Designing a minibinder against a Neisseriaceae TPM domain-containing protein

This site asks a binder to satisfy the backbone hydrogen bonds of an exposed strand edge while also covering helices and loops where aromatic and charged side chains lie close together. The target is a TPM domain-containing protein from Neisseriaceae, and the 84-residue binder meets it with two helices and a strand. Every structure and binding outcome here is computed, and none has been tested by experiment.

Target sequence: MESNTFKRLWQHWQYPRMRVEKLFPTDVLQRISGEIARSEQNHGGQIRFVVESRYRSSDILAGIEPHTRALQWFGELGVWDTEHNSGVLVYVSFADRVVEIVADRGISRKVPHECWQHICSTMGQAFREGRYTAGLEEGLRQVDALLREHFPHRSQSDNLADDVVLV

Starting binder: DEEDEDEKIKKIFKKLMRIQRIIRKVQKIIKKIMKKMEDDENDEDGKKLKRLYKKLSKLNNKFQFIAYSELAGYFTLSKSKWDQ

Predicted complex (target, then binder):
């Protein structure tokens, strides 16, 4: 077993869902879910947030990485299947300490990569400082601003759930 | 032409979702075996887990390979790692 795998197993063992839930309380997640719903009244995009506390040891031993998990969530939540291809996933792998954004092809071709990288970095800095609610809210604010700029008209046909997923 | 490209991307995502369903099935089997082994560890269950870890790794690699080889340039993936 590689030494990196041992370190990663130990990191993930430290963050059971119950510990991470204290950092992202239910009332905070419900408030952010409401903010996502209100955001979508003002643009033609769809926004989903996922906070994943840790991976199962079997998944770590199988070599799962945050970027693969982000794409799996993007697919499972249907973020790729929107009227204008303007879905955005904000994914947090908490135990790996990674923020990932997956932006669908419609918004991706309108927004330079550097804009998404800035959002990730801003969220990451807040998380580094222990400001978890502020990090999520800042991420949402910036994604909302990008979607309002490029898709200023509410989608008529999209109906993705807006709740923040914590697992 | 743009519509043909969109249909191609949708087909690739449907393919990825089929792989994901298999991944989920393997994960469920692993979970059942690990729960059984809490009460009664045996060598056959250990060998089965090792085989299933390898299968899960191959499925994750296939998912990633298809995503990066066929979807690259259509989506933005950006990340930041925060550490102490």
């Amino acid at each position: 077993m590689e030494s990196n795998t041992f370190k990663r197993l130990w990191q993930h063992w430290q963050y059971p869902r119950m510990r991470v839930e204290k950092l992202f309380p239910t009332d905070v997640l419900q408030r952010i879910s409401g903010e996502i719903a209100r955001s979508e009244q003002n643009h033609g995009g769809q926004i989903r947030f996922v906070v994943e506390s840790r991976y199962r040891s079997s998944d770590i031993l199988a070599g799962i990485e945050p970027h693969t998990r982000a794409l799996q969530w993007f697919g499972e939540l249907g973020v790729w299947d929107t009227e204008h291809n303007s879905g955005v996933l904000v994914y947090v792998s908490f135990a790996d300490r990674v923020v990932e954004i997956v932006a669908d092809r419609g918004i991706s071709r309108k927004v330079p990569h550097e804009c998404w990288q800035h959002i990730c970095s801003t969220m990451g800095q807040a998380f580094r400082e222990g400001r978890y609610t502020a990090g999520l809210e800042e991420g949402l604010r910036q994604v909302d601003a990008l979607l309002r700029e490029h898709f200023p008209h509410r989608s008529q046909s999209d109906n993705l759930a807006d709740d923040v997923v914590l697992v | 032409d743009e519509e043909d490209e969109d249909e191609k991307i949708k087909k690739i995502f449907k393919k990825l979702m089929r792989i994901q369903r298999i991944i989920r099935k393997v994960q469920k089997i692993i979970k059942k075996i690990m729960k059984k082994m809490e009460d009664d560890e045996n060598d056959e269950d250990g060998k089965k887990l090792k085989r299933l870890y390898k299968k899960l790794s191959k499925l994750n690699n296939k998912f990633q390979f298809i995503a990066y080889s066929e979807l690259a340039g259509y989506f933005t993936l950006s990340k930041s790692k925060w550490d102490q």

Each mutant is compared with the parent sequence, meaning the best binder up to that point.

Gln27→Val with Leu77→Gln is predicted to make the design bind worse. In the binder's first helix, Val27 trades hydrogen bonds to target Arg56 and Asp59 for contact with Ser58. On its strand, Gln77 still lies against target Leu71 and Val102 and adds hydrogen bonds to His67 and Glu100. The helix change may outweigh that gain, and neither mutation is kept.

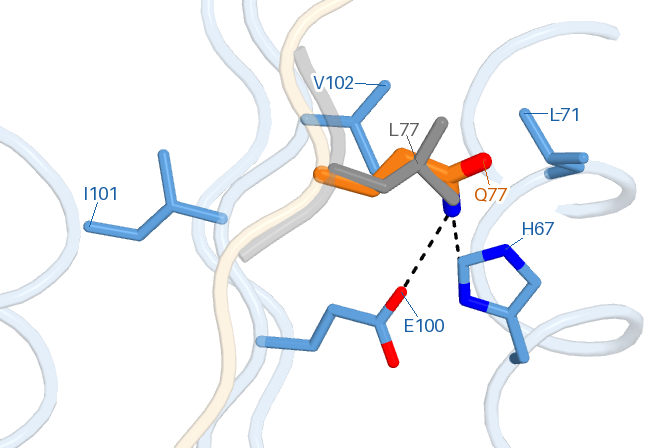
Leu77→Gln near target His67, Leu71 and Glu100, with the old side chain gray, the new one orange and target residues blue. Only one of the repeated predictions is pictured each time, with dashes for its possible hydrogen bonds; only those that persist from model to model count as bonds in the text.

With Ser78→Tyr and Trp82→Pro, modelled binding is far looser than the parent's, and no reliable complex emerges. Binder Trp82 ordinarily sits among target Val92, Phe94, Val99 and Phe127 and pairs its backbone with Arg97. Proline has neither a large aromatic ring nor an amide hydrogen, making it the likelier cause.

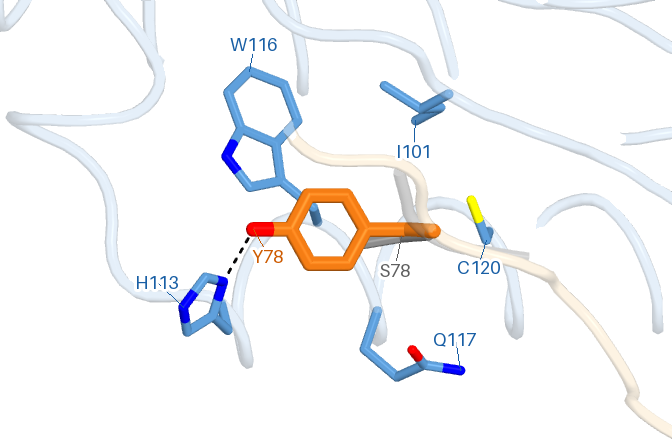
Ser78→Tyr beside target Ile101, His113 and Trp116.

Once Ile30→Lys and Tyr74→His are made, the binder is expected to grip more loosely. Its first helix loses the contact between Ile30 and target Ser58, and its Gln20 loses hydrogen bonds to target Gln72 and Glu76. Either ring at binder position 74 only grazes the target, so the first helix may account for the decline.

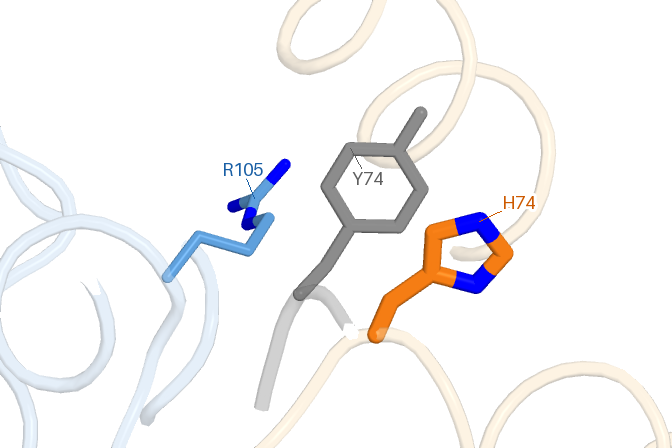
Tyr74→His beside target Arg105.

Phe13→Ala with Leu56→Arg makes predicted binding far worse, and the binder cannot be placed with confidence. In the parent, Phe13 covers target Phe74, Gly75 and Trp80, while Leu56 on the second helix touches target Ala62. Removing the aromatic cover or putting a charge at a nonpolar contact could each be responsible.

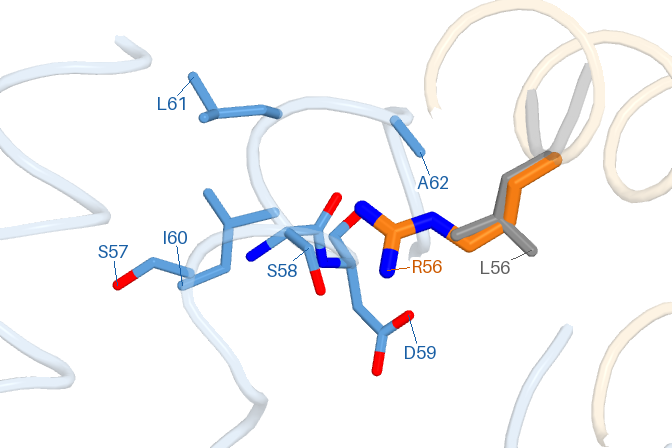
Leu56→Arg, with the mutant laid onto the earlier pose, near target Ser58, Leu61 and Ala62.

For Phe75→Arg with Lys81→Phe, the prediction is a looser complex. Phe75, in the binder's loop, rests on target Phe74 and Asp104, whereas arginine only brushes target His113. Neighbouring binder Thr76 also loses its hydrogen bonds to target Ala103 and Ser108. Binder position 81 touches target Val98 either way, which points to the loop as the problem.

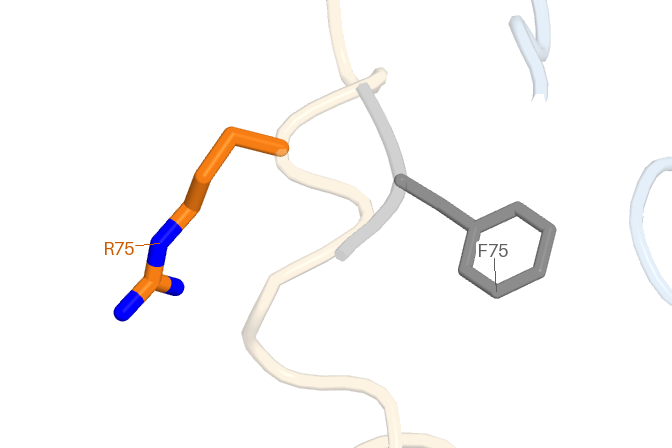
Phe75→Arg, with the old binder laid onto the new pose.

Once Lys10→Met and Phe63→Leu are made, the modelled grip tightens, and this mutant becomes the parent sequence. Binder Met10 lies against target Trp80 as lysine did, and an uncharged chain may suit that ring better. On the second helix, Leu63 keeps contact with target Gln72 but gives up Thr68 and Leu71. Binder Ile9 also reaches target Trp80, and binder Glu5 forms a salt bridge with target Arg105. Neither mutation can be credited alone.

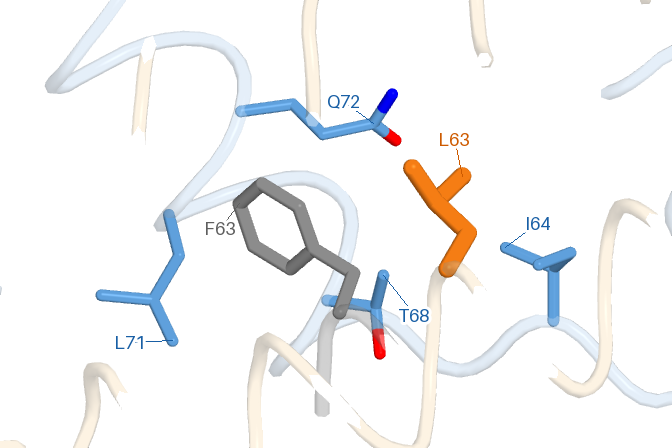
Phe63→Leu among target Ile64, Thr68, Leu71 and Gln72.

Phe75→Leu with Ser80→Val is predicted to make binding far worse. In this parent, Phe75 reaches target Leu71, Phe74, Trp80, Val102 and Asp104; the smaller leucine misses Leu71 and Trp80. Binder Val80 keeps the backbone pairing with target Val99 and adds contact with Ser121. An underfilled hydrophobic patch, crowding beside the strand, or both could explain the loss.

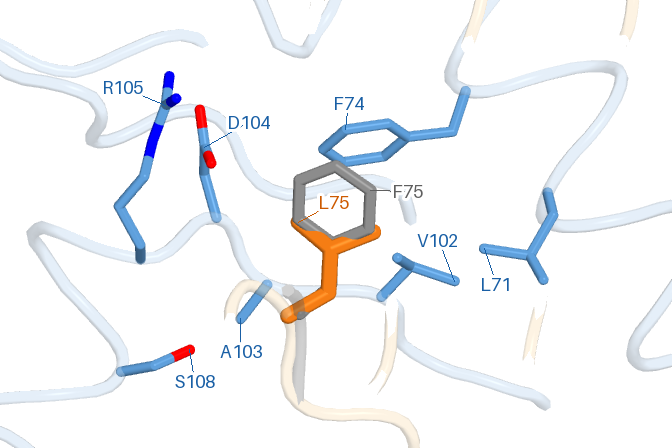
Phe75→Leu near target Leu71, Phe74, Val102 and Asp104.

With Ile23→His and Lys81→Gln, the computed complex is looser than the parent's. Binder Ile23 only skims target Asp59, and histidine finds no lasting partner. Binder Gln81 stays on target Val98 and adds a hydrogen bond to the Asp96 backbone. The cost may lie along the first helix, where Ile9 leaves target Trp80 and Gln20 loses its bond to target Gln72.

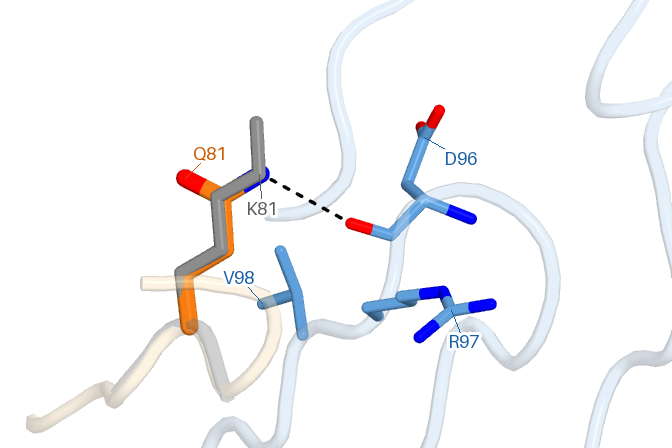
Lys81→Gln beside target Asp96, Arg97 and Val98.

Once Glu5→Trp and Lys81→Ser are made, a looser grip is expected. Binder Glu5's salt bridge to target Arg105 gives way to a glancing contact. Binder Ser81 exchanges packing against target Val98 for a hydrogen bond to the Arg97 backbone. Both the lost charge pair and the shorter strand side chain plausibly contribute.

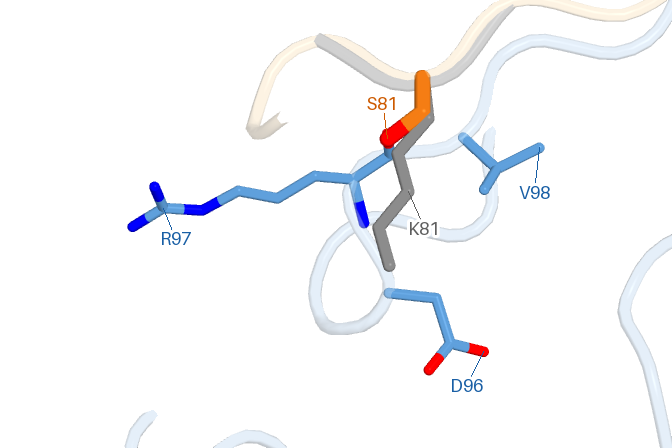
Lys81→Ser beside target Asp96, Arg97 and Val98.

Leu77→Gln with Ser78→Tyr is predicted to make the design bind better, and both are carried forward. Binder Gln77 preserves leucine's packing while hydrogen bonding to target His67 and Glu100. Binder Tyr78 retains serine's bonds to the target's Ile101 backbone and His113, and spreads its ring over Ile101, His113, Trp116 and Gln117. Each appeared earlier in a losing mutant, suggesting that Gln27→Val and Trp82→Pro caused those losses, although the parent has since changed.

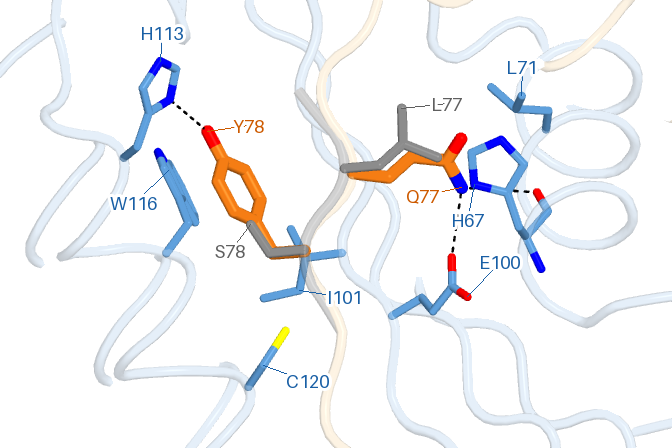
Leu77→Gln and Ser78→Tyr among target His67, Glu100, His113 and Trp116.

For Thr76→Leu with Lys79→Val, predicted binding is on par with the parent sequence, which stays. Binder Leu76 replaces a hydrogen bond to target Ser108 with packing against Ser108 and His113, and binder Val79 still touches target Glu100. The backbone bonds to target Ala103 and Gln117 survive, which may explain the tolerance at these strand positions.

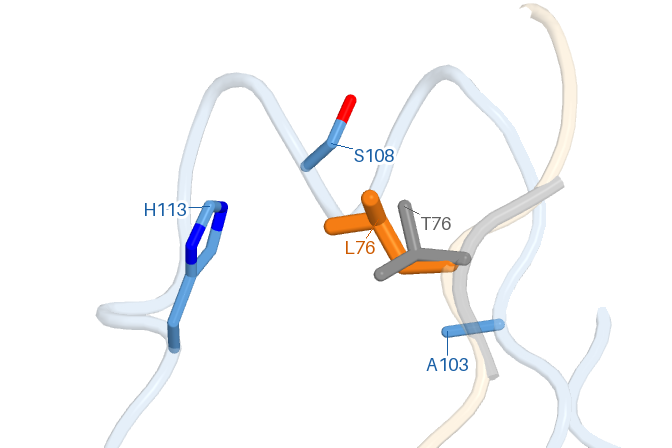
Thr76→Leu near target Ala103, Ser108 and His113.

Once Met10→Tyr and Lys81→Gln are made, the binder is expected to grip about as tightly, and neither is kept. Binder Tyr10 takes over methionine's contact with target Trp80, while binder Gln81 again touches target Val98 and bonds to the Asp96 backbone. This makes Ile23→His the stronger suspect in the earlier mutant carrying Gln81.

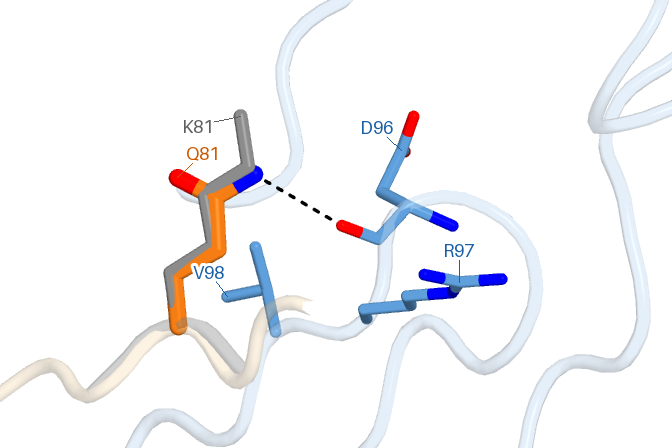
Lys81→Gln with target Asp96, Arg97 and Val98.

Met10→Ile with Ser80→Asn makes computed binding worse. Binder Ile10 still meets target Trp80, and binder Asn80 keeps target Val99 and Cys120 while adding Ser121. No lost contact explains the result. Valine at binder position 80 also reached target Ser121 in a losing mutant, hinting that space there is limited.

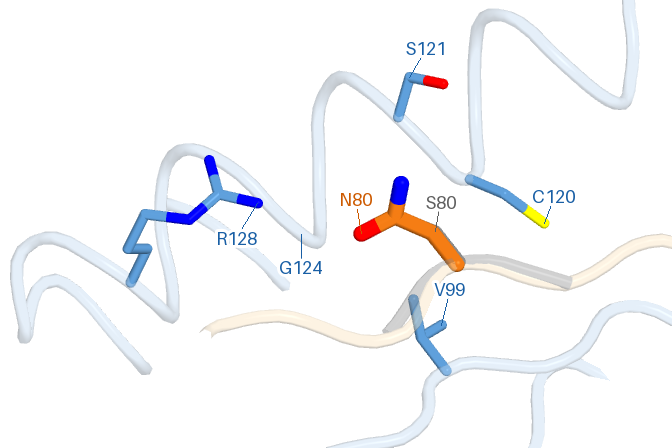
Ser80→Asn near target Val99, Cys120 and Ser121.

With Asn60→Lys and Tyr68→Lys, both on the second helix, the modelled complex is far looser. Binder Lys60 gains a salt bridge to target Asp59 and a hydrogen bond to Ser58, but abandons asparagine's bonds to the Ala62 and Gly63 backbone. Binder Lys68 loses tyrosine's bond to target Glu65 and scarcely reaches His67. The new charge pair apparently cannot replace these closely fitted contacts.

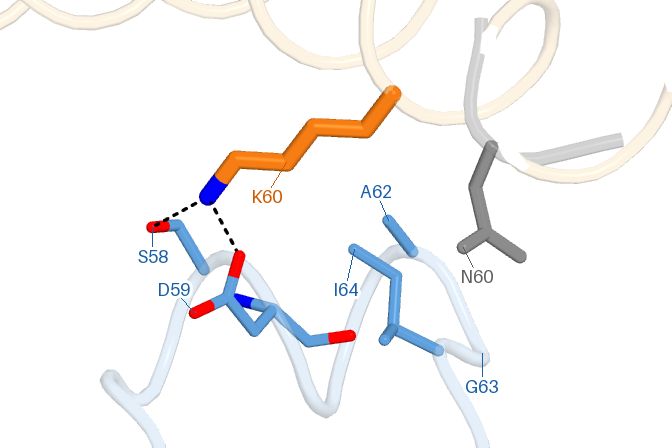
Asn60→Lys near target Ser58, Asp59, Ala62 and Gly63.

Once Ile9→Met and Tyr53→Phe are made, the predicted grip is far weaker. Binder position 9 still touches target Trp80 and Arg105, and binder position 53 still touches target Ser58 and Leu61. Binder Asp6 slips off target Trp80, but the contacts do not explain so large a loss from two conservative mutations.

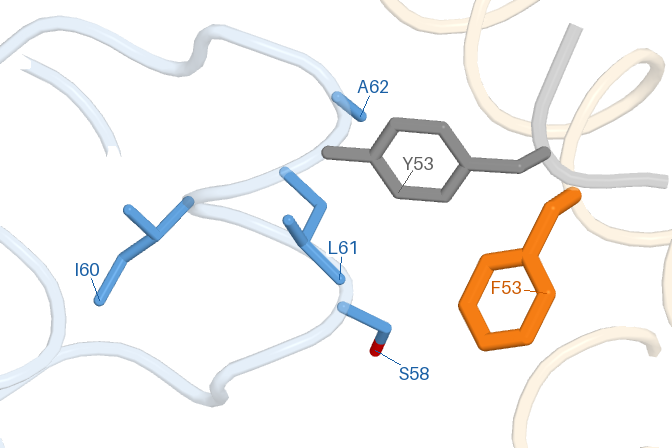
Tyr53→Phe near target Ser58 and Leu61.

Gln27→Tyr with Gln77→Met is predicted to leave binding about the same, so the parent stands. Binder Tyr27 swaps hydrogen bonds to target Ser58 and Asp59 for packing along Ser57, Ser58 and Leu61. Binder Met77 loses glutamine's hydrogen bonds but still covers target His67, Leu71 and Val102. Added packing may offset the polar losses.

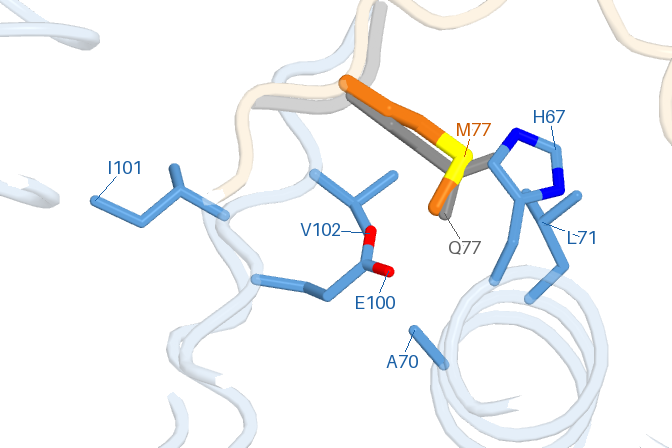
Gln77→Met among target His67, Leu71, Glu100 and Val102.

For Arg24→Glu with Ala67→Asn, the prediction is a far looser complex. Binder Arg24 lies against target Arg56 despite their like charges, yet glutamate forms no salt bridge in its place. Binder Asn67 loses alanine's contact with target Thr68, and adjacent binder Tyr68 lets go of target Glu65 and His67. The larger residue may unseat the second helix, though the two effects are not separated.

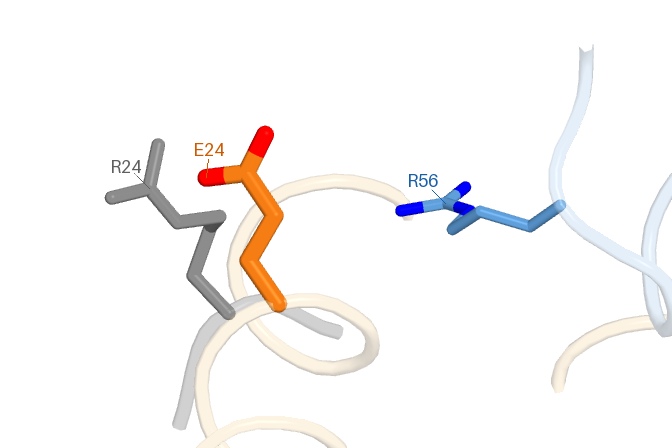
Arg24→Glu near target Arg56, with the old binder laid onto the new pose.

Once Leu63→Arg and Asp83→Asn are made, the binder is expected to grip more tightly, and both are kept. Binder Leu63 hardly reaches the target in this parent. Arginine stretches across target Ile64 and Thr68, forming a salt bridge with Asp59 and a hydrogen bond with Gln72, despite nearby Arg69. Binder Asn83 loses a backbone bond to target Arg97, so Arg63 is the more plausible contributor, though it is not tested alone.

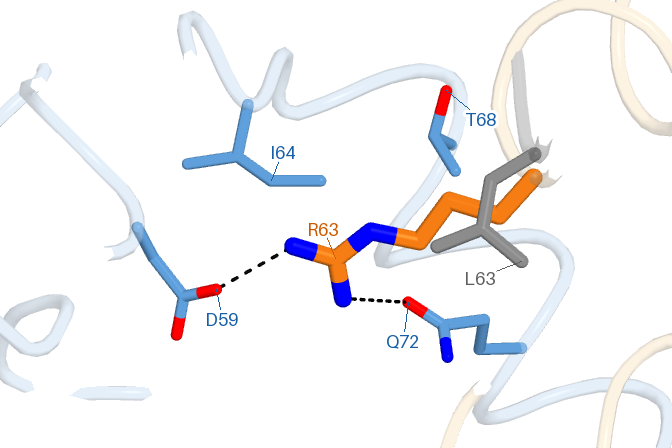
Leu63→Arg among target Asp59, Ile64, Thr68 and Gln72.

This mutant is the best overall, with a confidently modelled interface and far better predicted binding than the start. Its net mutations are Lys10→Met, Phe63→Arg, Leu77→Gln, Ser78→Tyr and Asp83→Asn.

Final binder: DEEDEDEKIMKIFKKLMRIQRIIRKVQKIIKKIMKKMEDDENDEDGKKLKRLYKKLSKLNNKRQFIAYSELAGYFTQYKSKWNQ

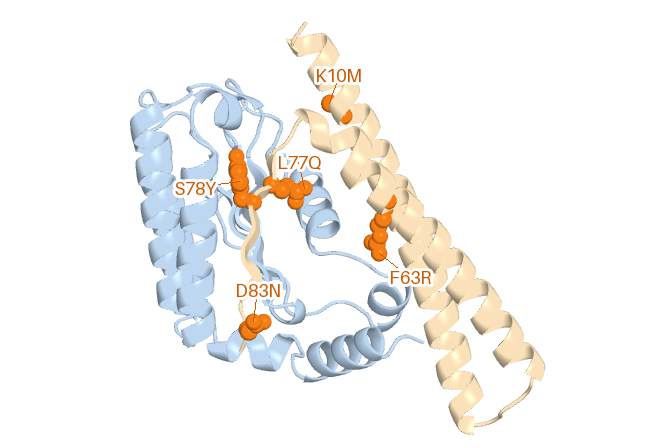
The final complex, with the target pale blue, the binder pale orange and side chains that differ from the start as orange spheres.

The predictions favor a binder strand paired with the backbone of target Arg97, Val99, Ile101 and Ala103. Along it, binder Trp82 fills a hydrophobic pocket, Tyr78 covers target His113 and Trp116, and binder Gln77 combines packing with hydrogen bonds. Binder position 80 seems best kept small, while 76, 79 and 81 accept some substitutions. Around target Phe74 and Trp80, the favored binder has aromatic Phe13 and Phe75, Ile9, and methionine or tyrosine at 10, with Glu5 facing target Arg105. The second helix does best with Asn60, a long, basic Arg63, a small Ala67 and Tyr68.

The predictions disfavor proline in the strand, shrinking the aromatic anchors, and replacing fitted neutral contacts with lysine or arginine. Neither a conservative swap nor an attractive-looking charge reversal can be assumed safe. Because every mutant carries two mutations, these preferences for individual positions remain inferences.